Designing a minibinder against RsfS

The target is RsfS, a ribosomal silencing factor from Clostridia. Its site combines strands, helices and loops, with aromatic and aliphatic side chains alongside charged ones.

Target sequence: MDMKQFDDAVMAVAKKLDEKKARDIVLLDVSKATILAETFIICSGTSPNQVRMLADETERTMAEQGIFKKRLEGYREGRWVVVDFGDVLVHIFHREEREFYDIERLWKNEGNYLNYIGEQPAEN

The starting binder, 65 residues forming two helices: NKEKEKQLKRLKKLLKDLKELLKKMIERYKQGKYPEALKAGIRWITRQIENAEERIEKIEKELKQ

Here is the predicted structure of the unmutated complex.
Amino acid sequence: MDMKQFDDAVMAVAKKLDEKKARDIVLLDVSKATILAETFIICSGTSPNQVRMLADETERTMAEQGIFKKRLEGYREGRWVVVDFGDVLVHIFHREEREFYDIERLWKNEGNYLNYIGEQPAEN
Amino acid sequence: NKEKEKQLKRLKKLLKDLKELLKKMIERYKQGKYPEALKAGIRWITRQIENAEERIEKIEKELKQ
């Protein structure tokens, strides 16, 4: 019945990523699984340029919420970028790397995730 | 104690899976692909392993009290 609820900042990032054509956006509540973070946001880009652009938009969107990155890793190569905000970690993968490493399966369980689907046009 | 035992089981599985992933990353790093991204990812996964080991040790001590 109820969907997992995430912070407004997390939802704002997810919305921005969707607007910028990120694929397969997943939000994970990892607060009960680890002490390292509260939330992972995971998504894919189709090229290194798009992965870098998605990271830029993530950082900008969080900055608009008053939240500034603590660490940015992997940006230059655009294959696996981690934007670390402390309680929120955003993982942006090139499609090939996401499939190969499948890191989300490490923390994903029943009831702790949301596949983000943006606003849908009129449908069926 | 049942909650702590359930948590311990989850952490041990996570630790095993993290170690398997680390092996895949190191093997690919040795192949020379995406060295900066893989080096950063290896560092991040290693930190997750260390934290899981610390958490497991703490819970095991609590269960022995």

Every structure and every effect on binding described here is computed, not measured. Each step makes one or more swaps in the current lead, the best binder so far.

1. What does L11M+Y34Q+R43N do? Binder Tyr34, in the loop, hydrogen-bonds to and rests against target Arg79, while Leu11 and Arg43 graze target Ala33 and Glu73, respectively. Result: The predicted effect is neutral, and the swaps are dropped. Gln34 keeps both Arg79 contacts, suggesting that they need no ring. Met11 still grazes Ala33, and Asn43 has no steady partner.

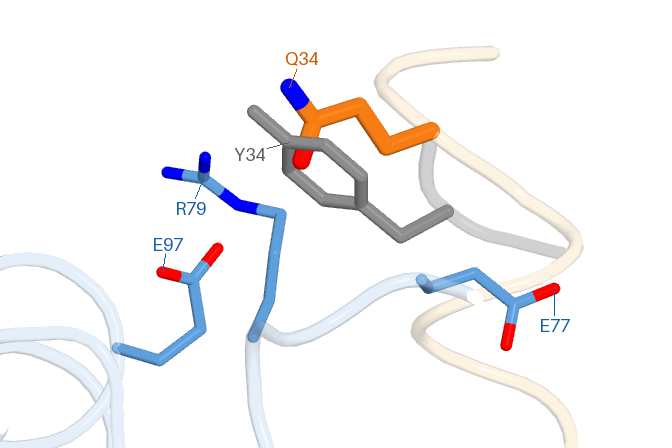
Y34Q near target Glu77, Arg79 and Glu97, with the old side chain gray, the new one orange and target residues blue. These views use one predicted model apiece and draw its polar contacts as dashes; some don't hold up in repeat predictions, and the text doesn't count them.

2. What about L38V, which shortens a helix 2 leucine lying against target Tyr101? Result: The calculation shows essentially no change, so the lead stays. Val38 hardly reaches Tyr101, suggesting that close packing here matters little.

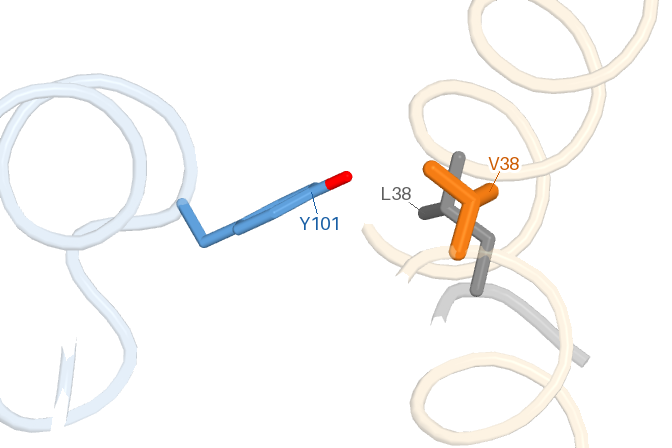
L38V beside target Tyr101.

3. How does L18R+E36D+A40I fare? Binder Leu18 sits against target Leu106 and Trp107, Glu36 meets target Glu77, and Ala40 brushes target Glu73. Result: The predicted effect is negative, with no reliable placement of the binder. Burying arginine's charge in a hydrophobic patch is a plausible cause, but no swap is isolated.

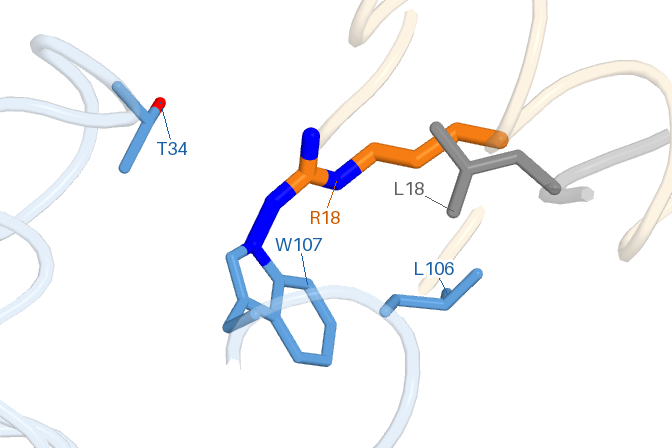
L18R with target Thr34, Leu106 and Trp107.

4. What follows from E36Y, where the binder's helix 2 touches target Glu77? Result: The swap is disfavored by the calculation, and the binding mode is uncertain. Removing an acid beside another acid might seem helpful, so the contacts do not explain this.

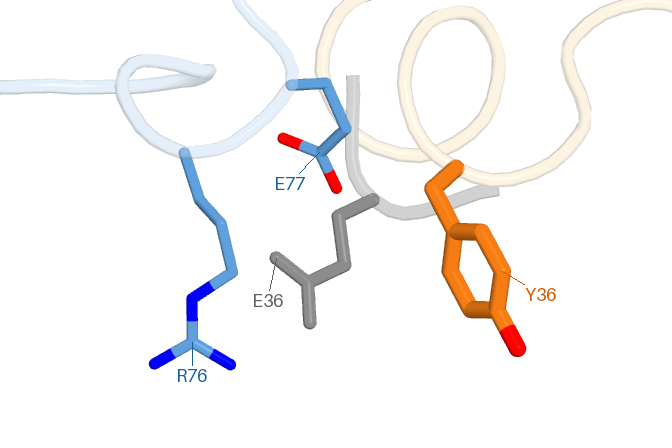
E36Y near target Arg76 and Glu77.

5. How does L21F affect helix 1, where leucine leans on target Tyr101? Result: Its predicted effect is negative, and no dependable complex emerges. Phenylalanine is also hydrophobic, but its rigid ring may not fit.

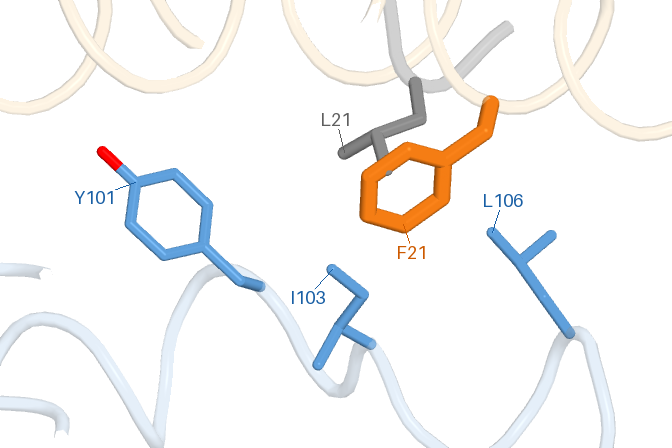
L21F with target Tyr101, Ile103 and Leu106.

6. What does R28D do? Binder Arg28, in helix 1, forms salt bridges with target Glu96 and Glu97 and lies against target Phe100. Result: The calculation disfavors it and cannot place the binder confidently. Aspartate probably turns attraction to these acids into repulsion.

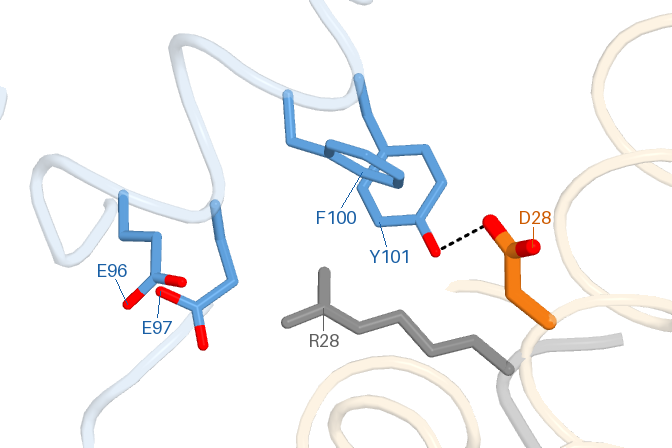
R28D with target Glu96, Glu97, Phe100 and Tyr101.

7. What about D17P+R28V+E36R? Binder Asp17, in helix 1, pairs with target Arg105 and touches target Leu106. Arg28 and Glu36 meet the target glutamates described above. Result: The predicted effect is negative, leaving the contacts unresolved. Proline may disrupt the helix, and valine cannot form salt bridges, but any of the three could contribute.

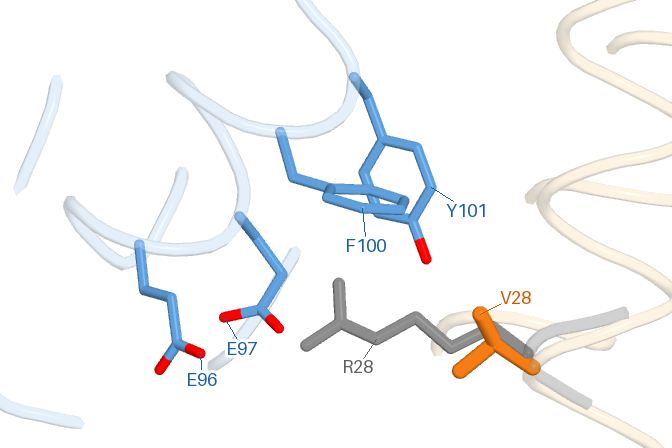
R28V laid onto the earlier design's pose, with target Glu96, Glu97, Phe100 and Tyr101.

8. How does D17W fare, replacing the aspartate beside target Arg105 and Leu106? Result: It is disfavored by the calculation, with no trustworthy arrangement of the chains. Lost charge pairing or added bulk could be responsible.

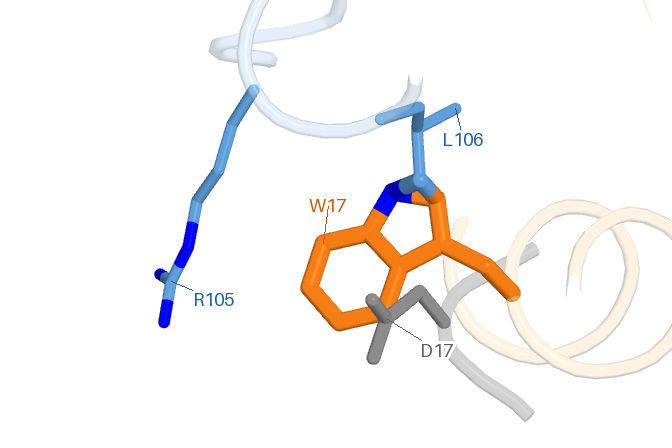
D17W beside target Arg105 and Leu106.

9. What comes of L11N+D17N+A37G? Binder Leu11 grazes target Ala33, Asp17 pairs with target Arg105, and Ala37 touches target Glu77. Result: Together their predicted effect is negative, and the binder's position is unclear. Asn17 keeps aspartate's size without its charge, and glycine may loosen helix 2, though these effects cannot be separated.

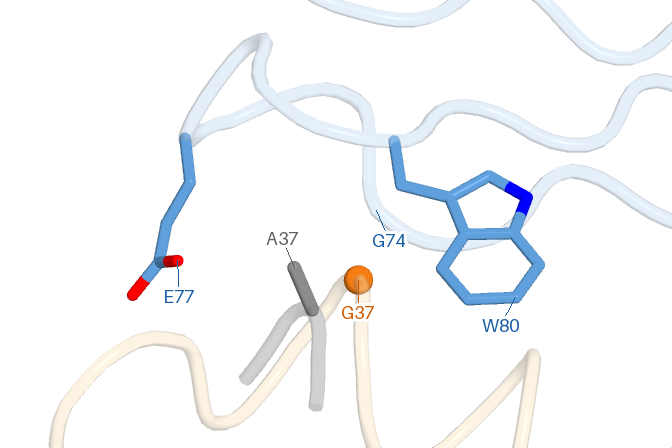
A37G with target Gly74, Glu77 and Trp80.

10. What does D17I do at the same contact with target Arg105 and Leu106? Result: The calculation disfavors it, giving no reliable geometry. Every variant tried at position 17 lacks the negative charge, so its loss may be the shared problem.

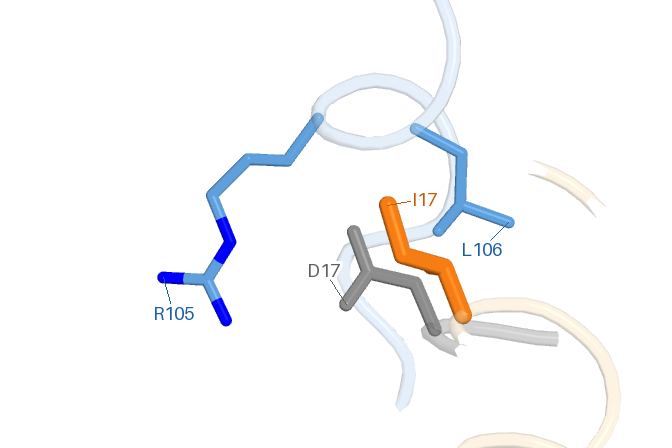
D17I beside target Arg105 and Leu106.

11. What about Q48E, at a helix 2 glutamine that only skims target Leu36? Result: The predicted effect is positive, and this becomes the current lead. Glu48 hydrogen-bonds to target Thr34 and nestles against it, Leu36 and Trp107, while binder Trp44 gains contact with target Ile103. The carboxylate, a good hydrogen-bond acceptor, probably anchors the helix to this target loop.

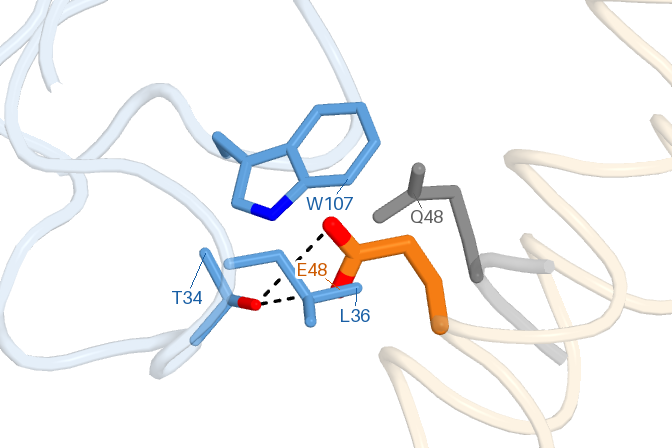
Q48E with target Thr34, Leu36 and Trp107.

12. How does A40V+W44F+R55M change helix 2? In the current lead, Ala40 touches target Glu73, and Trp44 sits among target Phe40, Trp80, His91, Ile103 and Trp107. Arg55 hydrogen-bonds to the backbone of target Lys32 and Ala33. Result: The set is strongly favored by the calculation, and all three swaps carry forward. Val40 adds contacts with target Trp80 and Val82, Phe44 meets target Phe40, Leu89, His91 and Trp107, and Met55 lies on target Ala33 and Thr34. A better hydrophobic fit is the likely reason, though no single swap can take the credit.

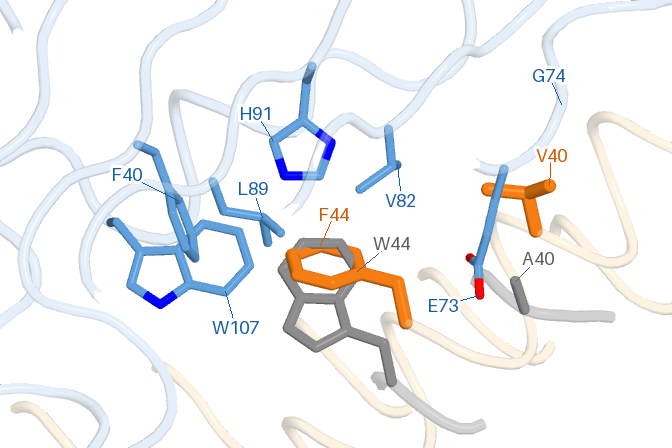
W44F and A40V with target Phe40, Glu73, Val82, Leu89, His91 and Trp107.

13. What does R28Y do, now that Arg28 pairs with target Glu97 and rests on target Phe100? Result: The predicted effect is strongly negative, so arginine stays. Tyr28 keeps the Phe100 contact but loses the salt bridge, and some contacts with target Glu77 and Val82 disappear elsewhere. As with aspartate and valine, the missing positive charge probably matters.

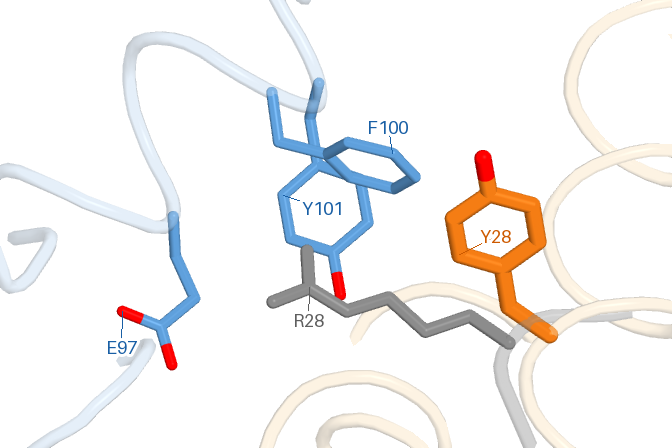
R28Y with target Glu97, Phe100 and Tyr101.

14. How does N51S fare? Binder Asn51, in helix 2, hydrogen-bonds to target Thr34 and the backbone of Ala33 and Ile35, and touches target Leu36. Result: The calculation favors it, and Ser51 joins the current lead. Serine gives up the Ala33 bond but keeps the others, while binder Phe44 and Met55 gain contact with target Ile103 and Ile35, respectively. The smaller side chain may let the helix settle closer.

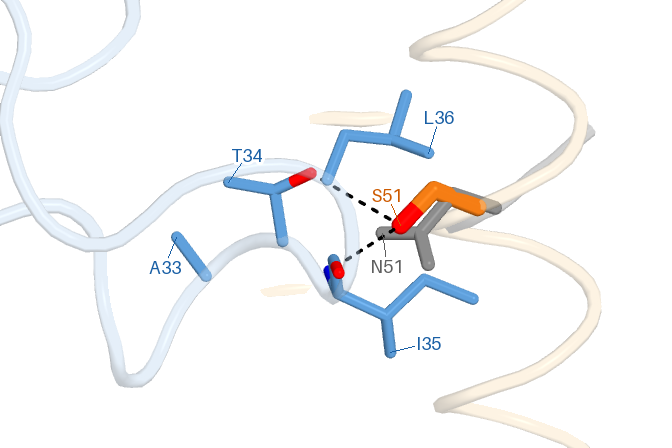
N51S with target Ala33, Thr34, Ile35 and Leu36.

15. What follows from V40Y, where valine fits against target Glu73, Trp80 and Val82? Result: Its predicted effect is negative, and valine remains. Tyr40 has the same partners, but binder Glu36 trades its target Gly74 contact and a hydrogen bond to Glu77 for a salt bridge with target Arg76. The larger ring may displace this end of the helix.

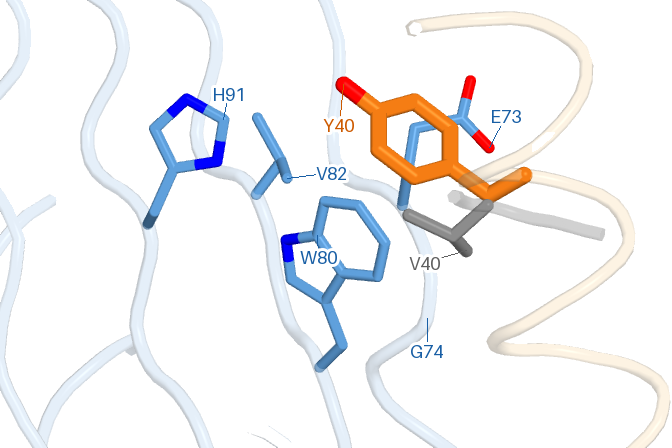
V40Y with target Glu73, Gly74, Trp80, Val82 and His91.

16. What about E48R, replacing the glutamate that hydrogen-bonds to target Thr34 and touches Trp107? Result: It is heavily disfavored by the calculation and is dropped. Arg48 pairs with target Glu38 and meets target Phe40 instead, while binder Gln7 and Leu11 lose target Lys32 and Ala33. The new salt bridge apparently cannot replace the hold on that loop.

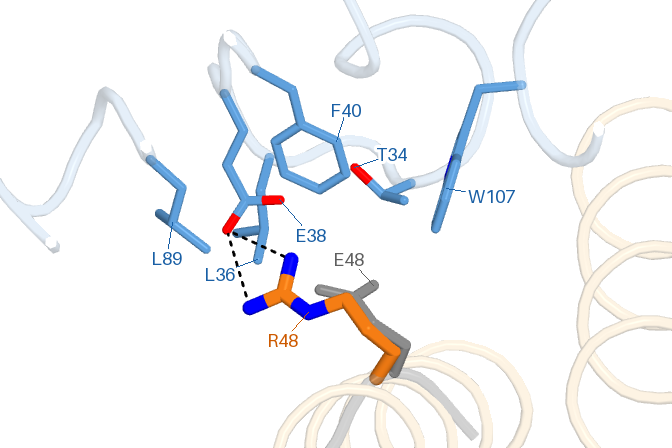
E48R with target Thr34, Leu36, Glu38, Phe40, Leu89 and Trp107.

The best design carries A40V+W44F+Q48E+N51S+R55M. The calculation strongly favors it over the start and models its interface with confidence.

Final sequence: NKEKEKQLKRLKKLLKDLKELLKKMIERYKQGKYPEALKVGIRFITREIESAEEMIEKIEKELKQ

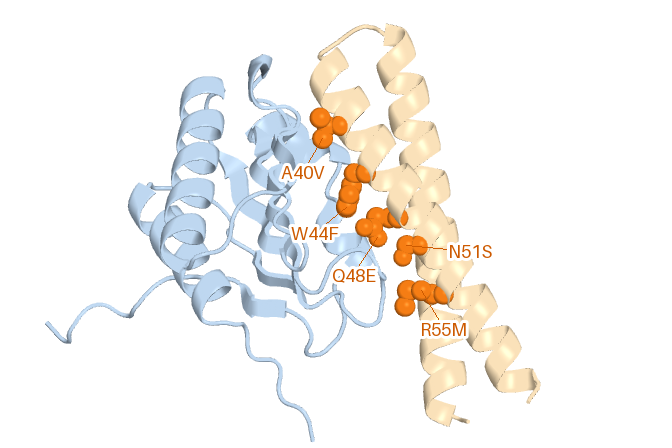
The final complex, with the target pale blue, the binder pale orange and side chains that differ from the start as orange spheres.

Against this target, the predictions favor a closely fitted hydrophobic face on helix 2. Binder Phe44 occupies the aromatic patch around target Phe40, Trp80 and Trp107, flanked by binder Val40 and Met55, a trio favored as a group. The target loop around Thr34 suits hydrogen-bonding partners, with glutamate at binder position 48 and a small serine at 51.

On helix 1, the predictions favor keeping positive Arg28 opposite target Glu97, while binder Leu14, Leu18 and Met25 supply modelled hydrophobic contacts. Binder Asp17 is also preferred, although its salt bridge is absent from the final model, leaving the reason uncertain. The calculations argue against aromatic rings at binder positions 21, 36 and 40, against removing the charge at 28, and against arginine at 48.